Variants of a minibinder against an Eggerthellaceae molybdopterin-binding protein

The binder covered an exposed strand edge on the molybdopterin-binding protein from Eggerthellaceae, along with neighbouring loops bearing aromatic and charged side chains. The 79-residue minibinder paired a short strand with that edge and set its helices against the loops. Structures and outcomes alike came from computation, not from an assay.

Target sequence: MKAPYVGRTGEPLVFEGYASDFDRRITAIQLSLDQGEHWTTYPVEHADADRWVYWHFAYTPREAGAYRLKVRAVNDEGACSPSPAVHAFEVLD

Starting binder sequence: MLKGLRIYIPFKPSKEDLNKLEELMKNTKKYLRKGEYEKALKDLKDYFIVVYSNLDEENQEKAVKLFSKQFKKVEKKIQ

Backbone model:
């Protein structure tokens, strides 16, 4: 399943994927829709360091325009990825 | 042991590929703990191949740089 590319106002978009930090557990996934100014934190219950962690995010845009969703993982030492994944998408009326 | 291998796959890999990723990750760690660095390097390279095949082109370039550093770390221990 590929990430959404085009959406419509009032209709939900679903983003998903997997993350791993090889030697460290992922403890949370963080998402931003405002270029990293505010992050929403979704805790991951103590994932095994030997597992890839599933993540997903549903969002219903209210305004048309160009959007960028940033995704980063937080490990068990509190370290975040300095280069979050970015999903660019367009929303139509 | 191999710090900084934070990898993000922004879609759902096949069940088969996900199982391979987890098995190769566990086996790499096992061989590193045992000091069997040649076996660890082989499994780490196989792990990279599965990761690479599940990324778009932009993220493939990032993965090459990231894994190259890790390959060198393990190779130094084989000397």
């Amino acid at each position: 399943m590929k990430a959404p590319y085009v959406g419509r106002t009032g209709e939900p978009l679903v983003f998903e994927g997997y993350a791993s930090d090889f030697d460290r557990r992922i403890t949370a996934i963080q998402l931003s829709l405002d270029q990293g100014e505010h992050w929403t934190t979704y805790p991951v219950e103590h994932a095994d360091a030997d597992r890839w962690v599933y993540w997903h995010f549903a969002y219903t845009p209210r305004e048309a325009g160009a959007y960028r969703l940033k995704v980063r993982a937080v490990n068990d030492e509190g370290a975040c990825s300095p280069s979050p994944a970015v999903h660019a998408f367009e929303v139509l009326d | 042991m191999l710090k900084g291998l934070r990898i993000y796959i922004p879609f759902k890999p096949s069940k088969e590929d996900l199982n391979k990723l987890e098995e190769l990750m566990k086996n790499t760690k096992k061989y590193l703990r045992k000091g069997e660095y040649e076996k660890a390097l082989k499994d780490l390279k196989d792990y990279f191949i599965v990761v690479y095949s599940n990324l778009d082109e932009e993220n493939q370039e990032k993965a090459v740089k990231l894994f190259s550093k890790q390959f060198k770390k393990v190779e130094k221990k084989i000397q």

Each variant was compared with the template, the best design up to that point, beginning with the starting binder.

The E22→I variant was predicted to bind less well than the template. In the binder's first helix, the glutamate had formed a salt bridge with target R51 and a hydrogen bond to the backbone of target W52. Isoleucine could make neither and only grazed target D50 and W52, which probably explained the loss.

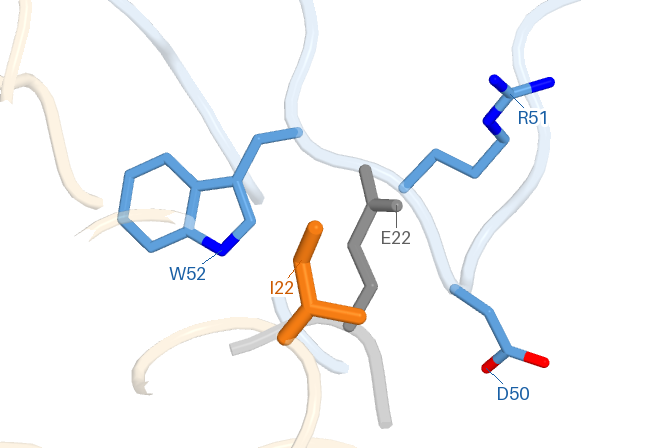
E22→I, with the old side chain in gray, the new one in orange and target D50, R51 and W52 in blue. Each close-up shows one of several predicted models, with close polar atoms joined by dashes; only those that persist from model to model count as bonds in the text.

M25→D, compared with the template, was predicted to reduce affinity. The methionine, a turn further along that helix, had rested against target F22, D50 and R51. Aspartate stayed against F22 but brought a negative charge close to D50, so repulsion and lost packing were both plausible causes.

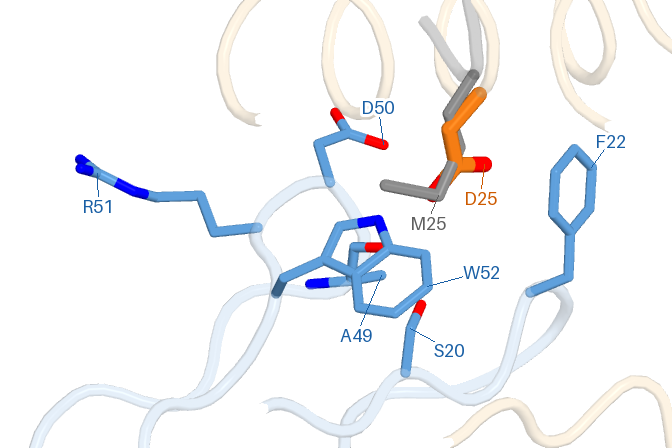
M25→D among target F22, D50, R51 and W52.

The modelled complex suggested that M25→Q left binding about the same. Glutamine kept the contact with target F22 and hydrogen-bonded to target S20, W52 and the backbones of F22 and A49. An uncharged side chain of similar length could apparently trade some of methionine's packing for polar bonds. The template kept M25.

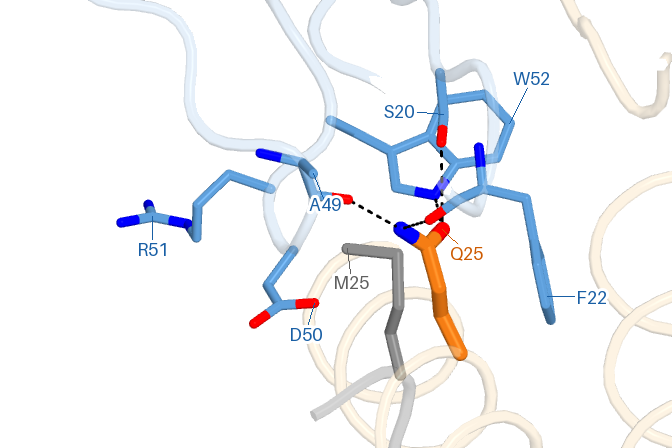
M25→Q with target S20, F22, A49 and W52.

Variant Y47→A showed a loss in predicted affinity. From the binder's second helix, the tyrosine had touched both target F22 and W52, whereas alanine made no lasting contact with the target. Removing the ring probably left these aromatic side chains less well covered.

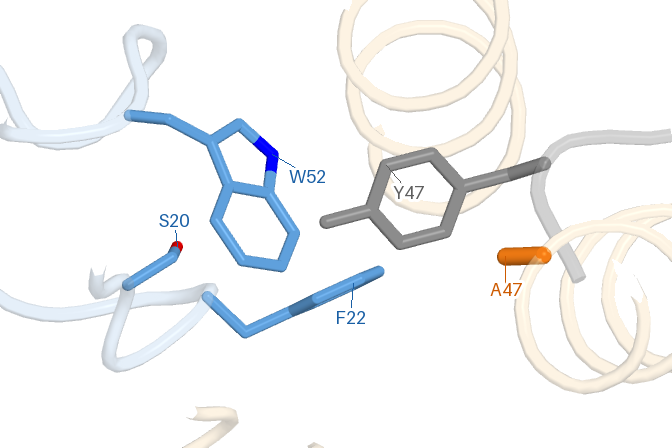
Y47→A beside target S20, F22 and W52.

The K29→M variant did essentially nothing to predicted binding. The lysine, in the first helix, had lain against target F22, hydrogen-bonded to the backbones of F22 and A49, and formed a salt bridge with target D50. Methionine gave up the polar bonds but lay against target F22 and D23, which may have compensated. The template kept K29.

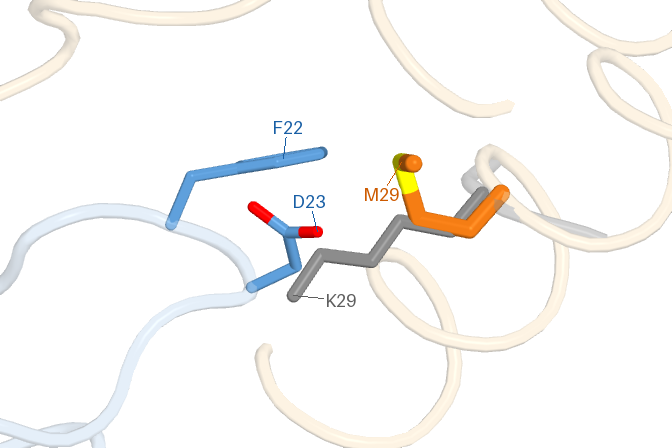
K29→M near target F22 and D23, with the old binder laid onto the new pose.

L5→G was predicted to preserve the template's affinity. In the binder's N-terminal loop, leucine's contact with target F22 gave way to a backbone hydrogen bond to target D21, while binder R6 lost its salt bridge to D21. Neither lost interaction seemed essential in this setting, and the edit was not retained.

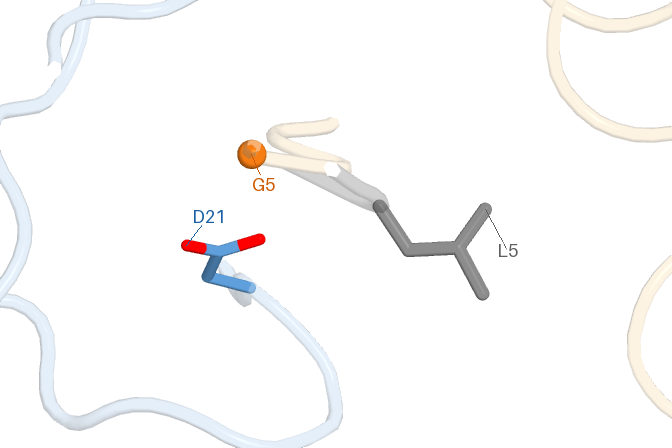
L5→G near target D21, with the old binder laid onto the new pose.

In the modelled complex, K29→N loosened binding. Asparagine still touched target F22 and bonded to its backbone, but lost lysine's links to target A49 and D50. Methionine had lost those too without penalty, so the likelier difficulty was that the shorter, polar asparagine offered no extra packing in exchange.

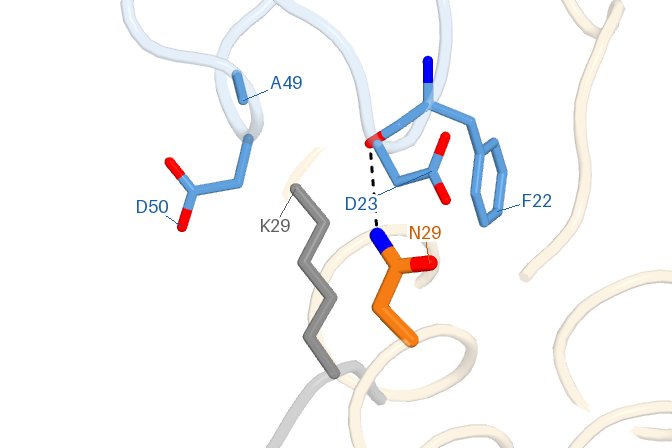
K29→N with target F22, D23, A49 and D50.

Variant F11→D showed no real change in computed affinity. In the loop after the binder's strand, phenylalanine had contributed only a main-chain hydrogen bond with target E16. Aspartate lost that bond but met target K2 and bonded to the backbone of target A3, apparently an even exchange. The template stayed as it was.

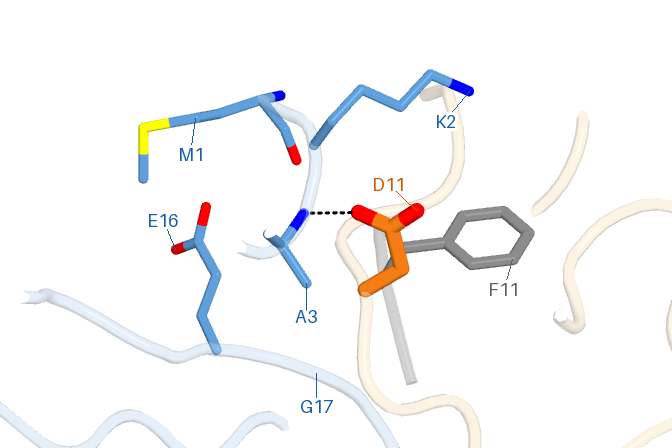
F11→D with target K2, A3 and E16.

The F11→G variant greatly improved predicted binding and became the template. Glycine kept the main-chain bond with target E16, while binder Y8 gained hydrogen bonds to the backbones of target E16 and G17, and binder R6 to that of target A79. Since the gains lay elsewhere, lower bulk or greater backbone freedom may have let the strand settle differently.

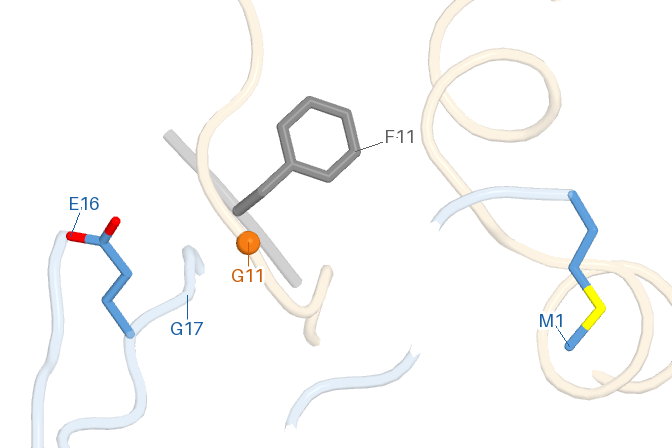
F11→G with target M1, E16 and G17.

M1→Y, compared with the new template, was predicted to reduce affinity sharply. The binder's first residue kept its backbone bond to target D23 but no longer nestled against it. Binder R6 lost its backbone bond to target D21, and binder Y8 its bond to target E16, although both gained other contacts. These shifts did not clearly explain so large a drop.

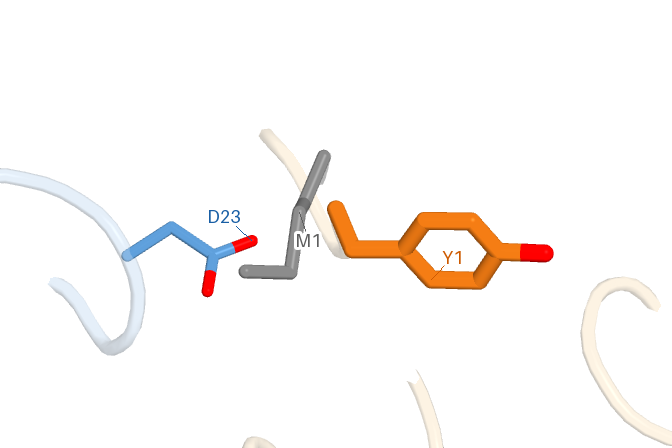
M1→Y beside target D23.

The modelled complex suggested that Y8→V tightened binding, and the edit joined G11 in the template. On the binder's strand, tyrosine had touched target G17, Y18, W55, V71, A85 and H87, with hydrogen bonds to E16, G17 and H87. Valine lost those bonds and sat against target W55, V71, R72 and A85. A compact, beta-branched residue favors strand geometry and probably fitted this largely nonpolar patch better.

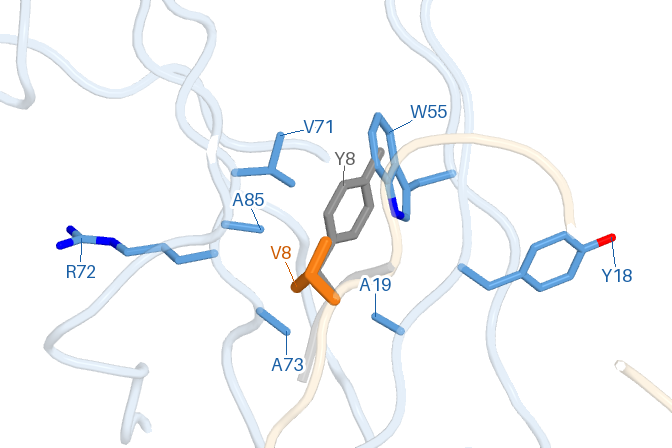
Y8→V among target W55, V71, R72 and A85.

Variant K29→E brought a loss in predicted affinity. Glutamate stayed against target F22 and found a salt bridge with target R51, but lost lysine's bonds to target F22, A49 and D50. Binder M1, L2 and R6 also lost backbone bonds to the target. A carboxylate cannot donate hydrogen bonds to backbone carbonyls as lysine does, and it presumably lacked methionine's compensating packing.

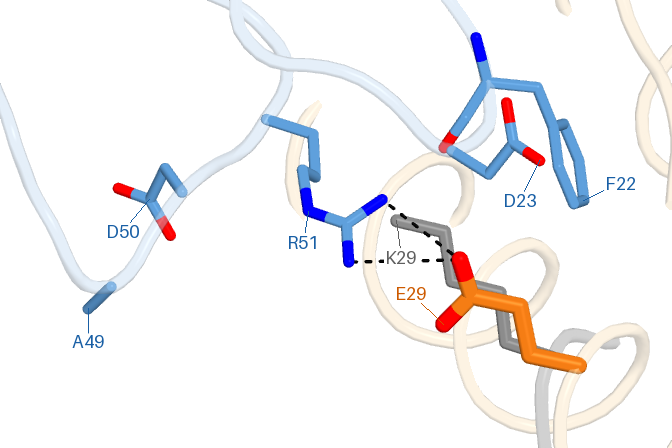
K29→E with target F22, A49, D50 and R51.

The M1→S variant had essentially no effect on predicted binding and was not kept. Methionine had bonded to target D23 through its backbone, and serine also hydrogen-bonded to D23. The long side chain thus seemed dispensable at the binder's terminus.

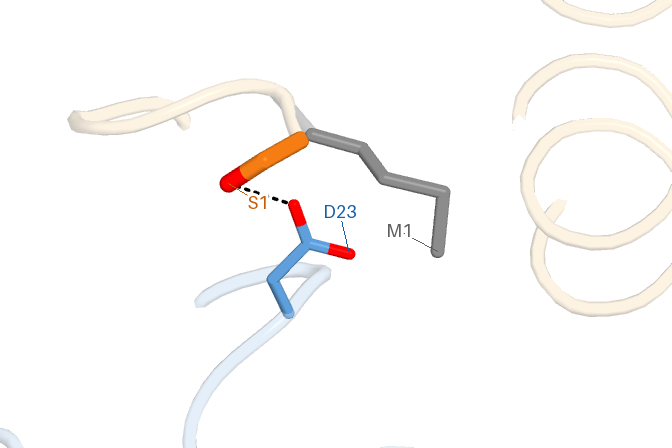
M1→S beside target D23.

E58→I was predicted to leave affinity at the template's level. In the binder's third helix, glutamate had formed a salt bridge with target R68 and leaned on target V86, whereas isoleucine only brushed them. The ion pair may have been worth little, as is common when water competes for the charges. E58 stayed.

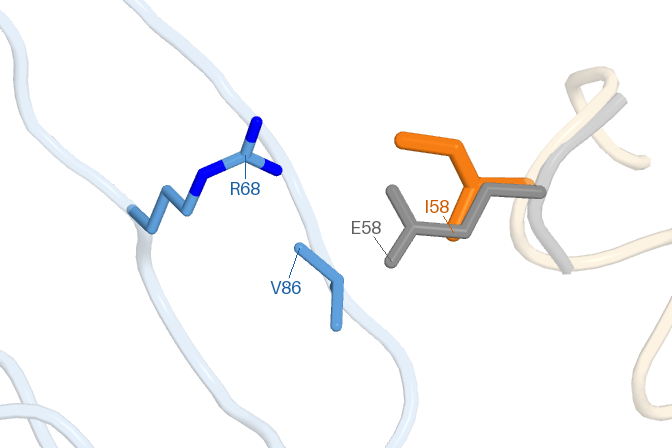
E58→I with target R68 and V86.

In the modelled complex, L21→M did not appreciably change binding. Both leucine and methionine reached from the first helix to target W52, suggesting that either nonpolar side chain could cover that part of the ring. The template kept leucine.

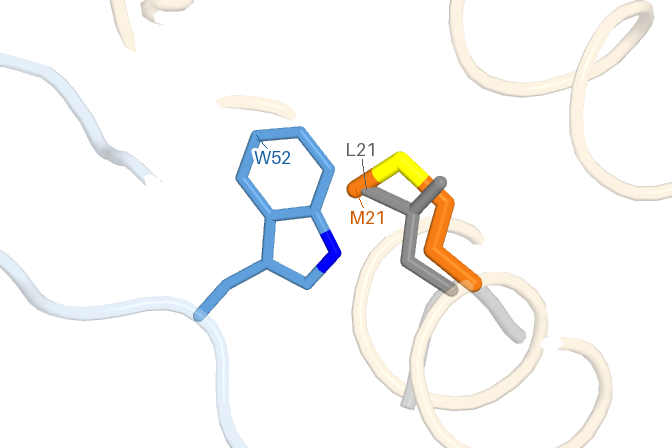
L21→M beside target W52.

Variant L18→G gave about the same computed affinity and was not carried forward. This first-helix leucine had touched target Y18, while glycine had no persistent partner on the target. The contact was probably peripheral, or was offset by a new one between binder M1 and target D23.

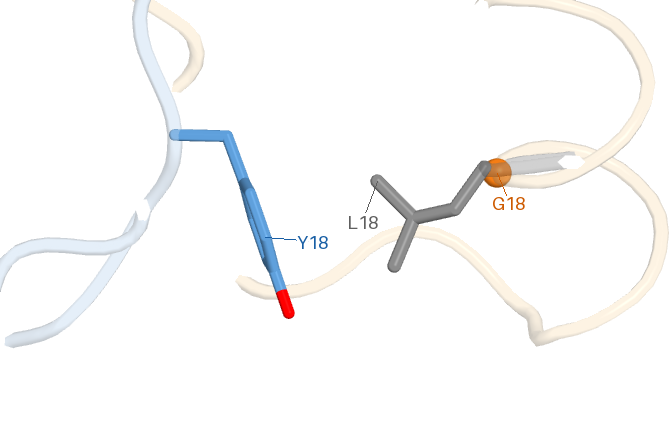
L18→G beside target Y18.

The M1→N variant made essentially no difference to predicted binding, and M1 stayed. Asparagine lost the backbone bond to target D23 and only skimmed that residue. Together with the serine result, this suggested that the terminus tolerated small polar residues, and that tyrosine's penalty might have come from its bulky ring.

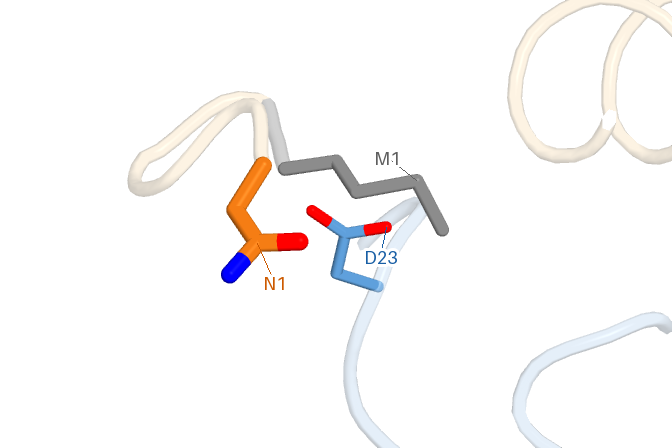
M1→N beside target D23.

V8→F, compared with the template, was predicted to lower affinity. Phenylalanine kept valine's contacts with target V71, R72 and A85 and reached A19 and A73, but lost W55. Nearby, binder R6 lost its backbone bond to target D21 and shifted its contacts toward target S81. Both aromatic residues had now ranked below valine, suggesting that compact shape mattered more here than reach.

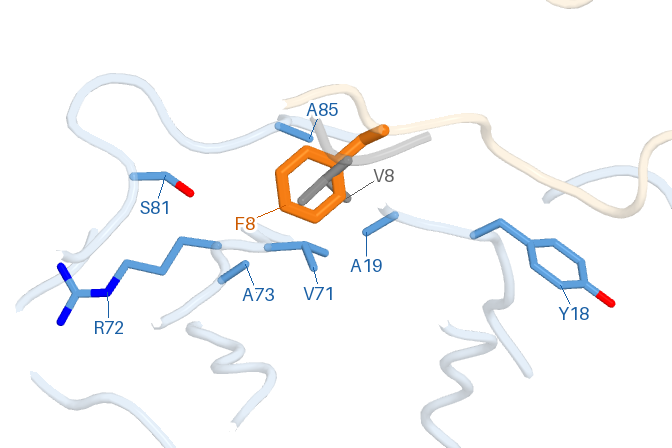
V8→F among target A19, V71, R72, A73 and A85.

The modelled complex suggested that G11→D tightened binding, and the edit was kept. Aspartate retained the main-chain bond with target E16 while adding contact with target K2 and a hydrogen bond to the backbone of target A3. Binder P10 now met target W55, and binder K12 formed a salt bridge with E16. Aspartate had been no better than phenylalanine when the binder carried Y8, and had then lost the E16 bond. With V8 in place, the loop could apparently make both sets of contacts.

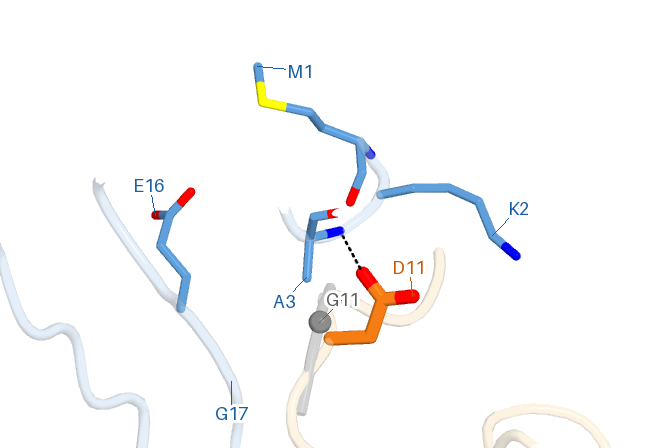
G11→D with target K2, A3 and E16.

That variant was the best design overall. It differed from the start by Y8→V/F11→D, with position 11 having passed through glycine, and was predicted to bind far better than the starting binder.

Final binder sequence: MLKGLRIVIPDKPSKEDLNKLEELMKNTKKYLRKGEYEKALKDLKDYFIVVYSNLDEENQEKAVKLFSKQFKKVEKKIQ

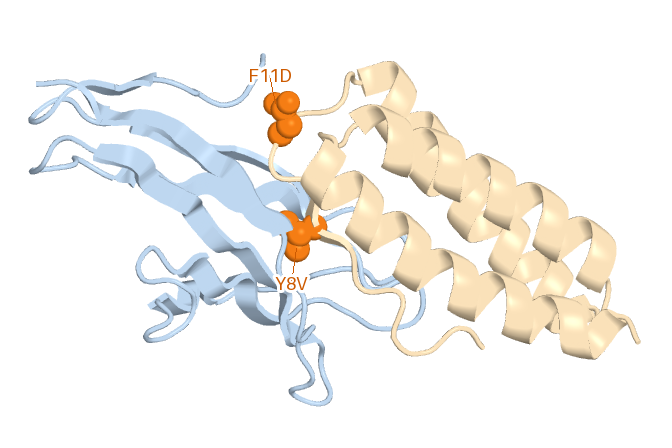
The final complex, with the target in pale blue, the binder in pale orange and the side chains of Y8→V/F11→D as orange spheres.

Taken together, the predictions favored a binder whose strand paired through I7 and I9 with target S20 and Y18, with a compact valine at position 8 against target W55, V71 and A85. At binder position 11, glycine did best alongside Y8, but with V8 the preference went to an aspartate reaching target K2 and A3, so these positions were best judged together. On the helices, the predictions favored an aromatic Y47 against target F22 and W52, an acidic E22 paired with target R51, an uncharged methionine or glutamine at position 25, and a long lysine or methionine at position 29.

Binder positions 5, 18, 21 and 58 each tolerated the edit tried, and position 1 accepted small polar residues. The choices to avoid, by these predictions, were tyrosine at position 1, aromatic rings at 8, isoleucine at 22, alanine at 47, asparagine at 29, and acidic side chains at 25 or 29, near target D50.